The target is barrier-to-autointegration factor from Schizophora.

Target sequence: MSETTQIKKYRKFAVPVTDLPGIGNVLGRRLNEAGFYEATDVFAQYLQLRKDAKLFKEWMKHTCNASSKQATDCCNYLDYWCKECL

Starting binder, a nanobody numbered sequentially along its chain: EVKLVESGGGLVQPGGSLRLSCAASGSNSNLLLMGWYRQTPGKQRDLVADIASDGSTEYGDSVKGRFTISRDNTKNTVYLQMNSLKPEDTAVYYCYGVLSNFRKYWGQGTQVTVSS

Structure prediction before any mutation:
């Protein structure tokens, strides 16, 4: 993937975490309190956990008290985005 | 690890100018983006400006036309020229850098105060 494509991808994710599927205002506030302000921060966490869906969903449950559905919706979107762009 | 060191903050009168600098160092200092966020007490950090490795830039709406971001790739340093400063620009300015895996690193911040 070219560096220019990586820059465009990063900037597309430089939006509030509430733009992610499964993350509404309540989860968004909890993520902000934990230091995750933009979708890029959540995506970077997904990559740091080596795209492991189980670990990422557990991280969401512990970090922002996400339900299983909320965690799954977010994880599926990030996985889809990784496959499309990486 | 990447380390970011800001400089250039201070006290300035309305209408004045400041230039902020941020130097990146460390074992993986080739950054996809470098830039600045600012934060006032009790509020979230807001994007001020960033500049990518391809030279492309983004600016927050409130600073467009007044602030200019630039980058010296040979020094891994980003500069923010702040002109026509207003009291509303008073904040702690945080340098940040982004690696190709989207991990962000933050500086410790430098205070900019615009006041008579």
């Amino acid at each position: 993937m070219s560096e220019t494509t990586q820059i465009k991808k990063y900037r597309k994710f430089a939006v509030p975490v509430t733009d992610l599927p499964g993350i509404g205002n309540v989860l968004g506030r909890r993520l902000n309190e934990a230091g995750f302000y933009e979708a890029t921060d959540v995506f970077a966490q997904y990559l740091q956990l080596r795209k492991d869906a189980k670990l990422f969903k557990e991280w969401m449950k512990h970090t922002c008290n996400a339900s299983s559905k909320q965690a799954t919706d977010c994880c599926n979107y990030l996985d889809y985005w990784c496959k499309e762009c990486l | 690890e990447v380390k970011l060191v800001e400089s250039g903050g201070g006290l300035v009168q309305p209408g004045g100018s400041l230039r902020l600098s941020c130097a990146a160092s460390g074992s993986n200092s080739n950054l996809l983006l470098m830039g600045w966020y600012r934060q006032t007490p009790g509020k979230q950090r807001d994007l001020v400006a960033d500049i990518a490795s391809d030279g492309s830039t983004e600016y927050g709406d409130s600073v467009k036309g007044r602030f200019t971001i630039s980058r010296d790739n040979t020094k891994n340093t980003v500069y923010l020229q702040m002109n026509s400063l207003k009291p509303e620009d008073t904040a702690v300015y945080y340098c940040y850098g982004v690696l190709s895996n989207f991990r962000k690193y933050w500086g410790q911040g430098t205070q900019v105060t615009v006041s008579s």

All structures and changes in binding here come from computation, not from measurement.

Q: In the first round, with the starting binder as the reference, how is the thermodynamic favourability of binding affected by Leu33Asp + Ser100Ile?

A: It is predicted to fall sharply. Leu33 in CDR1 lies against target Tyr10 and Arg11, while Ser100 in CDR3 only grazes target Gln6. The variant cannot be placed reliably. Burying a charge where leucine sat may be costly, though either edit could be responsible.

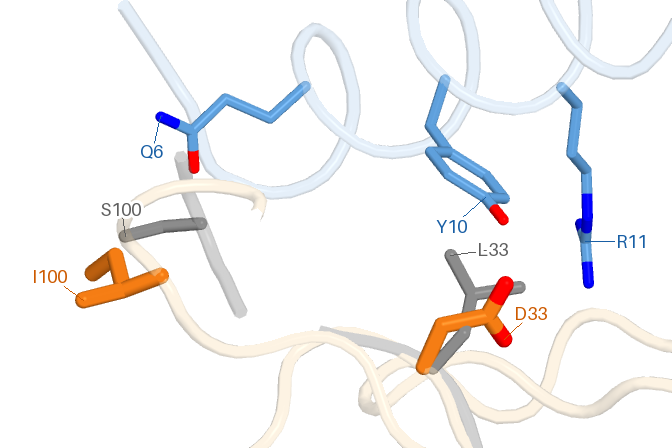
Leu33Asp + Ser100Ile laid onto the reference pose near target Gln6, Tyr10 and Arg11, with old side chains gray, new ones orange and target residues blue. Throughout, dashed lines are the polar contacts of just the one model drawn; the description keeps to bonds found in a majority of the models.

Q: Suppose Ser56Asp + Phe102Ile were introduced. What would happen to binding?

A: It would probably weaken greatly. Ser56 in CDR2 hydrogen-bonds to target Arg11, including through the backbone, and Phe102 in CDR3 rests on target Tyr10 and Phe43. Although aspartate could in principle pair with arginine, no dependable binding mode emerges.

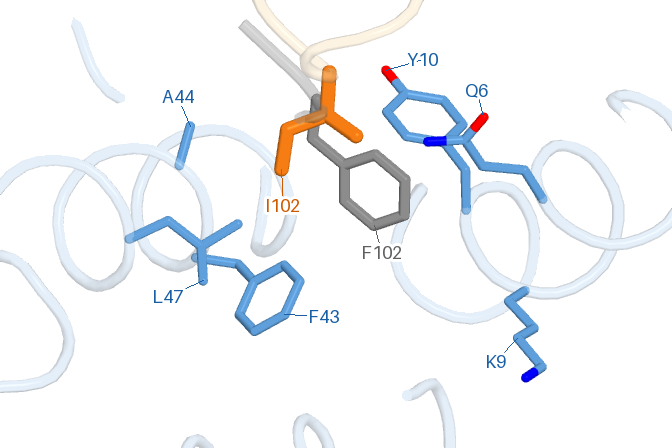
Phe102Ile with target Gln6, Tyr10, Phe43 and Leu47.

Q: Hypothetically, would Leu32Ile + Phe102Leu make this binder worse at binding or better?

A: Much better, by prediction. In CDR1, Ile32 keeps leucine's contacts with target Gln6 and Ile7 and adds Glu3. Leu102 gives up target Tyr10 but keeps Phe43 and gains Gln6, Trp81, Cys85 and Leu86, suggesting that leucine fits this largely hydrophobic patch better than a flat ring. The edits share the credit, and both enter the reference.

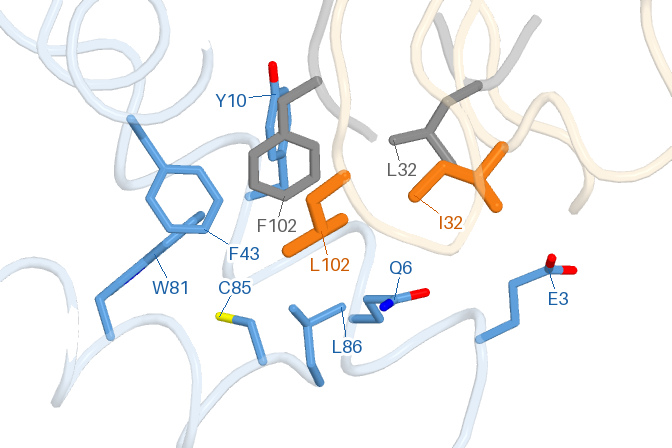
Leu32Ile + Phe102Leu with target Glu3, Gln6, Phe43, Trp81, Cys85 and Leu86.

Q: How does the favourability of binding respond to Leu33Ile + Asp50Asn?

A: It is predicted to go down. Ile33 retains target Tyr10 but loses Arg11, and in CDR2 the salt bridge from Asp50 to that arginine becomes a neutral hydrogen bond. Binder Glu58 gains a bridge to it, apparently without making up the loss.

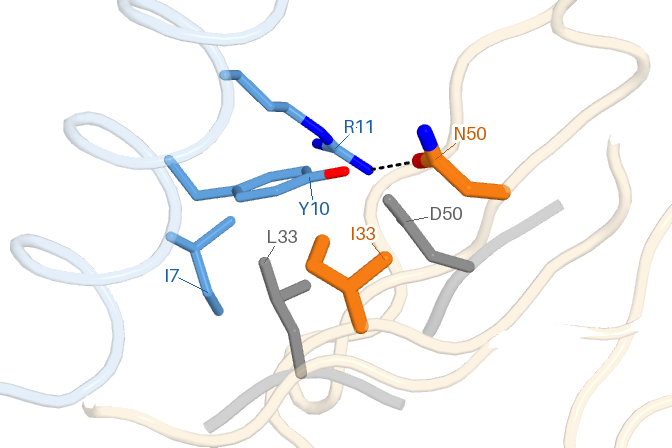
Leu33Ile + Asp50Asn with target Ile7, Tyr10 and Arg11.

Q: Suppose the binder carried Ile32Met + Leu33Phe. What would happen?

A: Binding would probably weaken a great deal. Met32 trades target Glu3 for Tyr10, and Phe33 adds target Ile7. Elsewhere, binder Leu102 loses target Trp81 and binder Arg103 loses target Leu47. A bulkier CDR1 may shift the way CDR3 sits.

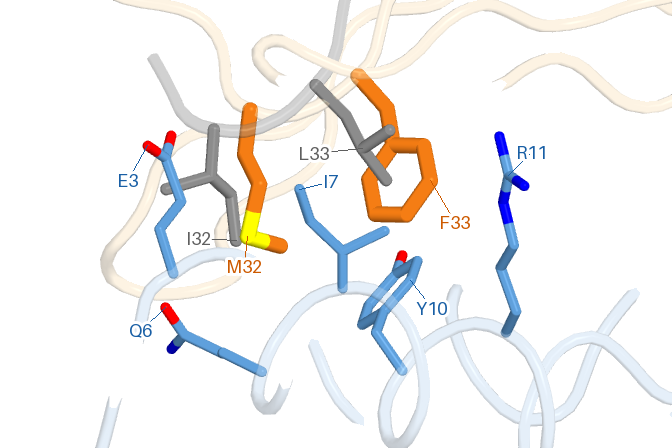
Ile32Met + Leu33Phe with target Glu3, Gln6, Ile7, Tyr10 and Arg11.

Q: Would Leu33Phe + Ser100Thr make the binder worse or better?

A: Much worse, in the model. Thr100 preserves serine's backbone hydrogen bond to target Gln6, and Phe33 again adds target Ile7. However, framework Gln39 and Gln44 both leave target Tyr37. Both variants carrying Phe33 fare badly, hinting that the ring is too large, though neither tests it alone.

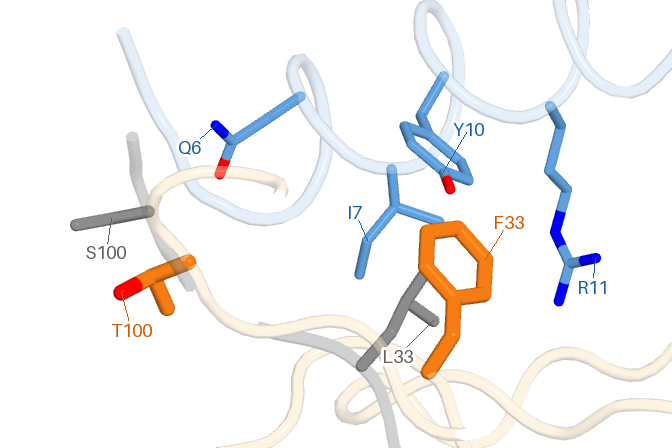
Leu33Phe + Ser100Thr with target Gln6, Ile7, Tyr10 and Arg11.

Q: How is the favourability of binding affected by Asp54Asn + Leu102Phe?

A: It is computed to drop steeply. Asn54 in CDR2 keeps aspartate's hydrogen bond to target Thr4. Phe102 regains target Tyr10 but loses Trp81, Cys85 and Leu86, while binder Ile32 loses target Glu3 and Ile7. This fits a preference for leucine at 102, although the lost charge at 54 may also matter.

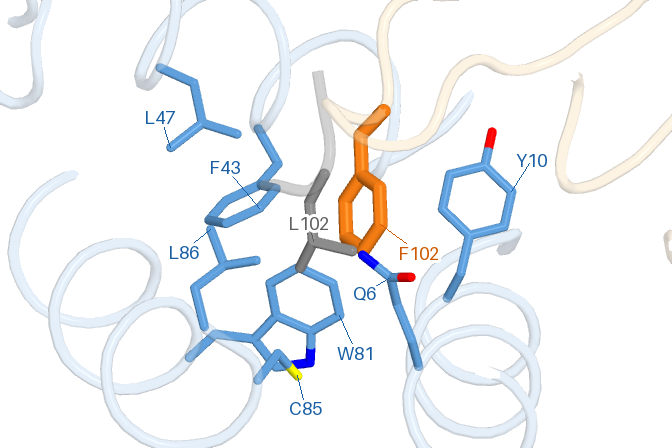
Leu102Phe with target Tyr10, Phe43, Trp81, Cys85 and Leu86.

Q: Suppose Thr57Asp + Glu58Gly were introduced into CDR2. What would binding do?

A: It would likely weaken substantially. Position 57 stays at the fringe of target Arg11 with either residue, but Gly58 has no side chain to lay against that arginine as glutamate does. Glycine may also loosen the backbone. Contacts with target Tyr37 and Trp81 disappear as well.

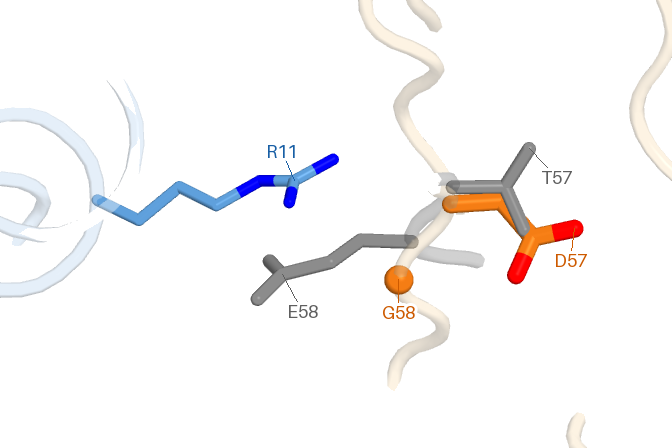
Thr57Asp + Glu58Gly with target Arg11.

Q: Hypothetically, is the binder worse or better with Glu58Met + Lys104Tyr?

A: Far worse, by prediction. Glu58 leans on target Arg11, while Lys104 in CDR3 hydrogen-bonds to target Thr40 and forms a salt bridge with Asp41. The variant has no trustworthy pose. Tyrosine cannot supply the positive charge, which is a plausible cause.

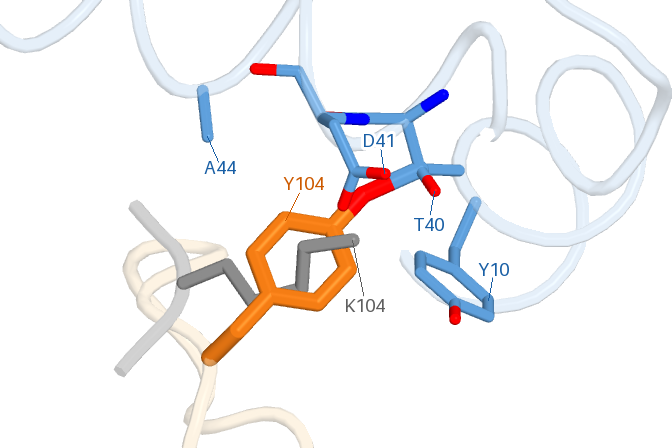
Lys104Tyr with target Tyr10, Thr40, Asp41 and Ala44.

Q: What does Asn101Asp do to the thermodynamic favourability of binding?

A: It is predicted to go up. This CDR3 position only brushes target Leu47 and Leu86, both before and after. The edit adds a negative charge with little change in shape, and the contacts do not explain the gain. Asp101 joins the reference.

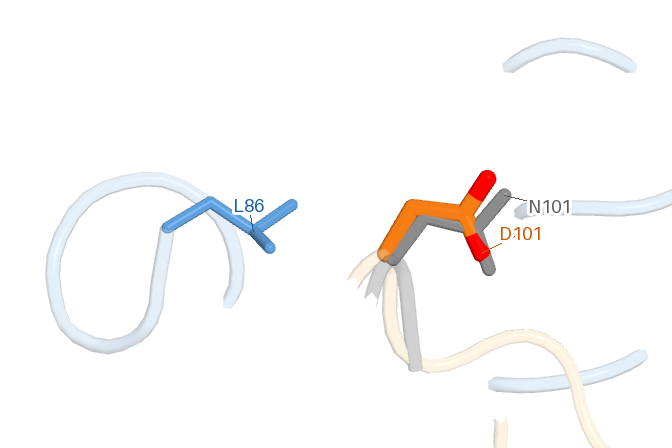
Asn101Asp with target Leu86.

Q: Suppose Ser56Leu + Leu102Ile were introduced. What would happen to binding?

A: It would probably become much weaker. In the reference, Ser56 hydrogen-bonds to target Arg11, and Leu102 nestles among target Gln6, Tyr10, Phe43, Trp81 and Leu86. The variant's placement is uncertain. Removing the hydroxyl or reshaping the hydrophobic side chain could each contribute.

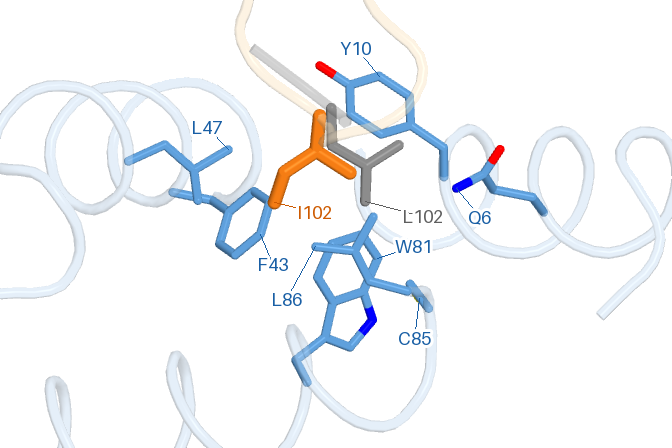
Leu102Ile laid onto the reference pose near target Gln6, Tyr10, Phe43, Trp81 and Leu86.

Q: Would Ile32Val + Asp50Asn leave the binder worse or better?

A: Much worse, as modelled. The shorter Val32 keeps only target Glu3, losing Gln6 and Ile7. Asn50 again offers target Arg11 a hydrogen bond in place of a salt bridge. Both variants with Asn50 do worse than their references, consistent with a need for the charge.

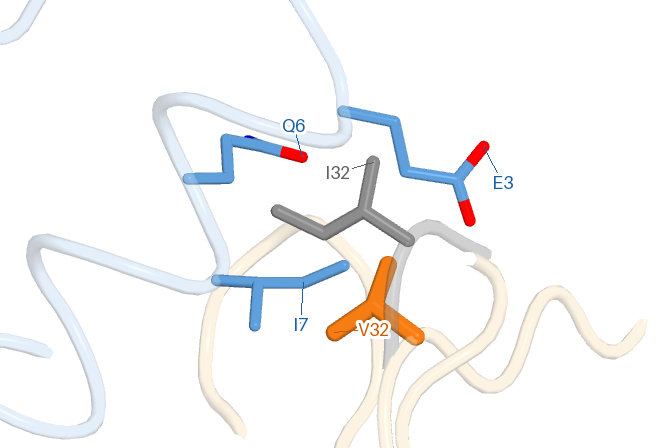
Ile32Val with target Glu3, Gln6 and Ile7.

Q: How is the favourability of binding affected by Ser56Phe + Thr57Ser?

A: It is expected to fall sharply. Phe56 lies against target Arg11 but loses both of serine's hydrogen bonds, and position 57 remains peripheral. Binder Leu33 also loses that arginine, and binder Ile32 loses target Gln6. The ring seems a poor substitute for a small polar group.

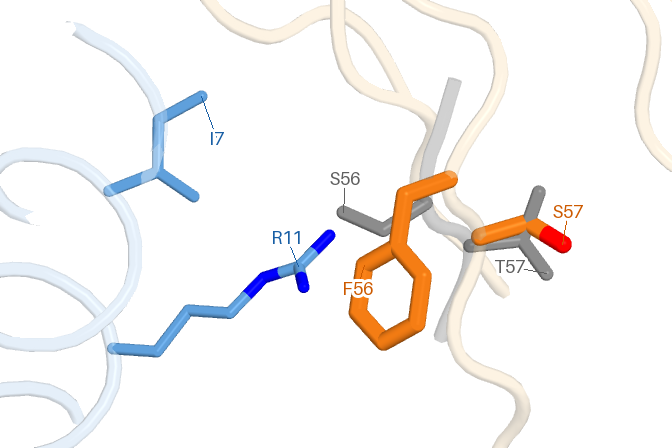
Ser56Phe + Thr57Ser with target Ile7 and Arg11.

Q: Suppose the binder gained Asn30Tyr + Glu58Gln. What would happen?

A: Binding would likely improve. In CDR1, Asn30 hardly reaches target Glu3, whereas the longer Tyr30 both rests against it and hydrogen-bonds to it. Gln58 keeps glutamate's contact with target Arg11 without the charge. The tyrosine offers the more visible explanation, but neither edit is tested alone. Both pass into the reference.

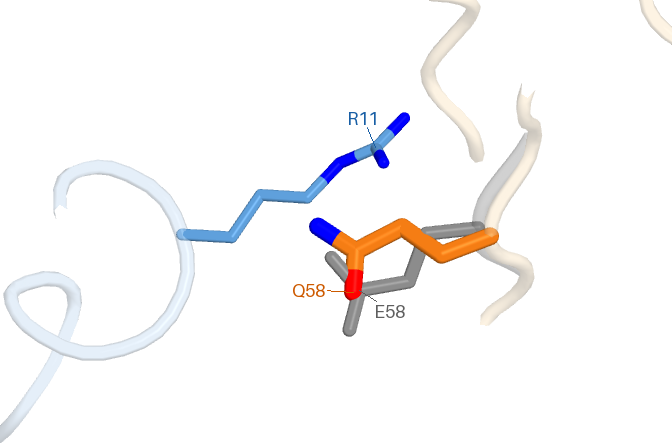
Glu58Gln with target Arg11.

Q: Hypothetically, would Ser56Arg make the binder worse or better?

A: Far worse, by prediction. Serine's hydrogen-bonding site beside target Arg11 now holds a long, positive side chain, and no reliable pose results. Repulsion may contribute, but variants with aspartate, leucine and phenylalanine here also fare badly, alongside other edits. The shared problem may be size.

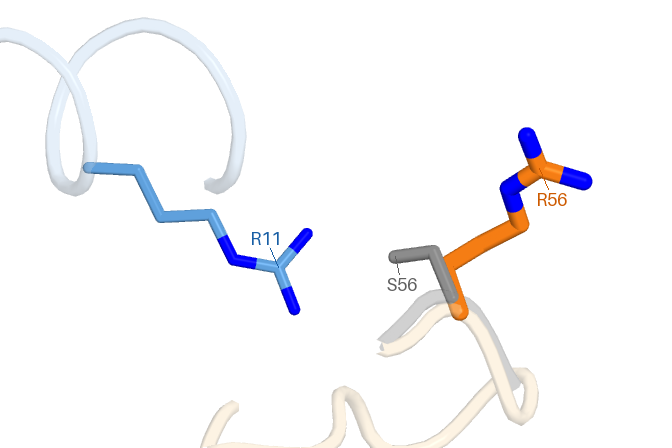
Ser56Arg laid onto the reference pose beside target Arg11.

Q: How does the favourability of binding change with Ile32Gly + Ser53Arg?

A: It is predicted to drop greatly. Glycine removes the side chain covering target Glu3, Gln6 and Ile7, while arginine replaces the CDR2 serine that hydrogen-bonds to Glu3. A salt bridge is conceivable, but the model settles on no clear arrangement, perhaps through lost packing, crowding or both.

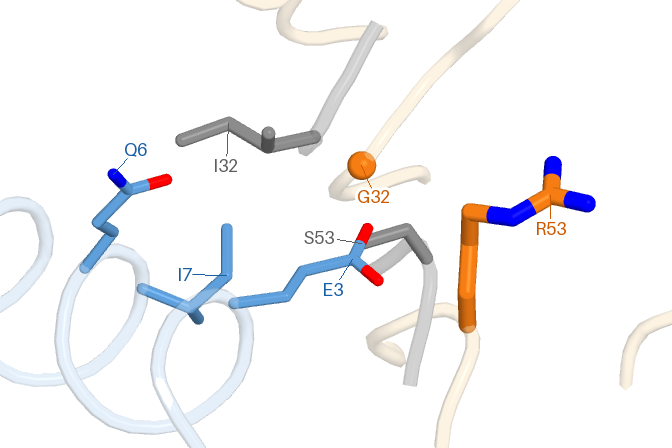
Ile32Gly + Ser53Arg with target Glu3, Gln6 and Ile7.

Q: Suppose Arg103Gly + Lys104Arg were introduced into CDR3. What would binding do?

A: It would probably weaken severely. Arg103 lies along target Leu47, and Lys104 engages target Thr40 and Asp41. The variant cannot be positioned with confidence, so keeping a positive charge at 104 is not enough here. Arginine's broader tip or glycine's flexibility might be responsible.

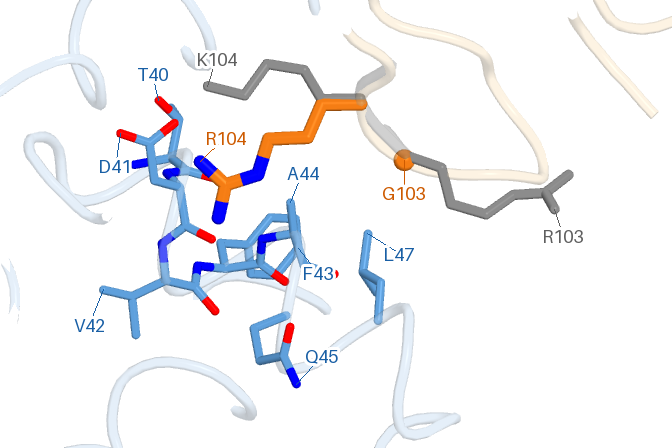
Arg103Gly + Lys104Arg laid onto the reference pose near target Thr40, Asp41 and Leu47.

Q: Would Arg103Ala + Lys104Asn make the binder worse or better?

A: Much worse, in the model. The binder adopts a different pose, in which Ala103 makes no lasting contact and Asn104 hydrogen-bonds to target Gln45 instead of engaging Thr40 and Asp41. The two long, basic side chains may help fix the original orientation.

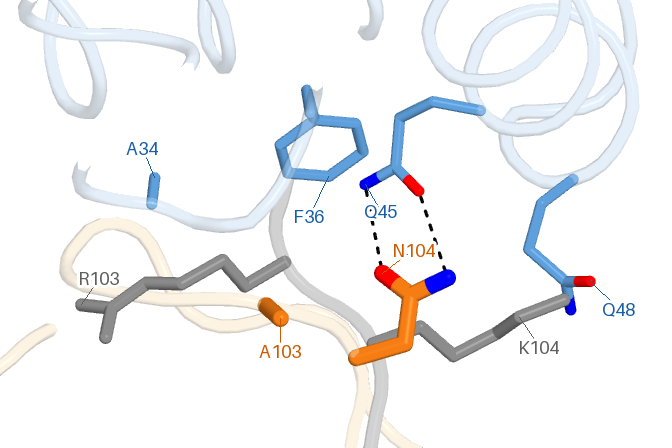
Arg103Ala + Lys104Asn, with the old binder laid onto the new pose, near target Ala34, Phe36, Gln45 and Gln48.

Q: How is the thermodynamic favourability of binding affected by Leu102Ile?

A: It is predicted to fall steeply. Ile102 keeps target Gln6, Tyr10, Phe43 and Trp81 but loses Leu86. Binder Leu33, Gln39 and Arg103 also lose target Arg11, Tyr37 and Leu47, respectively. Since the two residues are isomers, shape is the likely cause: branching nearer the backbone may unsettle the whole fit. All three variants with Ile102 fare badly.

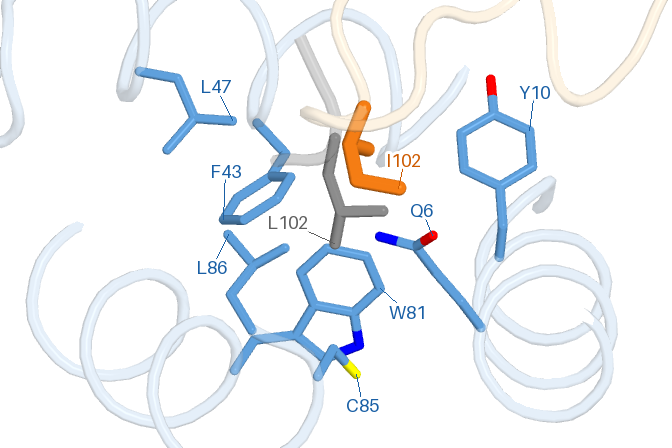
Leu102Ile with target Gln6, Tyr10, Phe43, Trp81 and Leu86.

The best design overall is the reference from round 14, carrying Asn30Tyr + Leu32Ile + Glu58Gln + Asn101Asp + Phe102Leu. Its interface is modelled with confidence, and it is predicted to bind far better than the starting binder.

Final sequence: EVKLVESGGGLVQPGGSLRLSCAASGSNSYLILMGWYRQTPGKQRDLVADIASDGSTQYGDSVKGRFTISRDNTKNTVYLQMNSLKPEDTAVYYCYGVLSDLRKYWGQGTQVTVSS

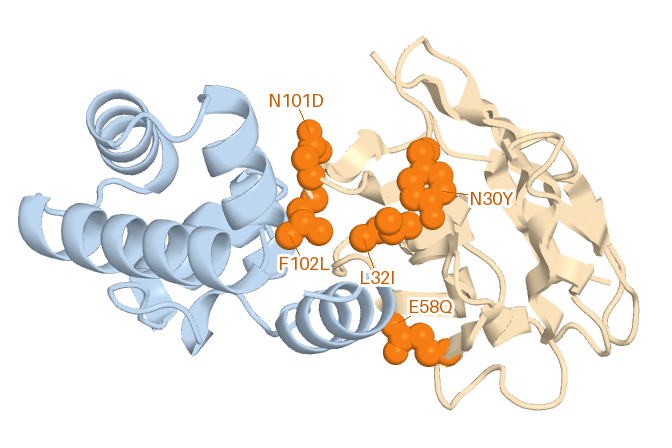
The whole final complex, with the target pale blue, the binder pale orange and the side chains that differ from the start as orange spheres.

Against this target, the predictions favour medium-sized hydrophobic side chains of particular shapes: leucine at binder position 102 for the patch around target Phe43, Trp81 and Leu86, isoleucine at 32 over target Glu3, Gln6 and Ile7, and leucine at 33 against target Tyr10 and Arg11.

Around these, they favour meeting target Arg11 with an acidic Asp50, a small hydrogen-bonding Ser56 and a long polar Gln58. Binder Tyr30 and Ser53 hydrogen-bond to target Glu3, Lys104 serves target Thr40 and Asp41, and Arg103 covers target Leu47. Aspartate at 101 is also preferred, for reasons the contacts leave open.

The clearest things to avoid, each tested alone, are isoleucine at 102 and arginine at 56. Paired edits also argue against rings at 33, 56 or 102, shrinking 32, neutralising 50, glycine at 58, and replacing 103 or 104. Many weaker variants lose the hydrogen bond from framework Gln39 to target Tyr37, so the predictions favour edits that improve the local fit while preserving the rest of the interface.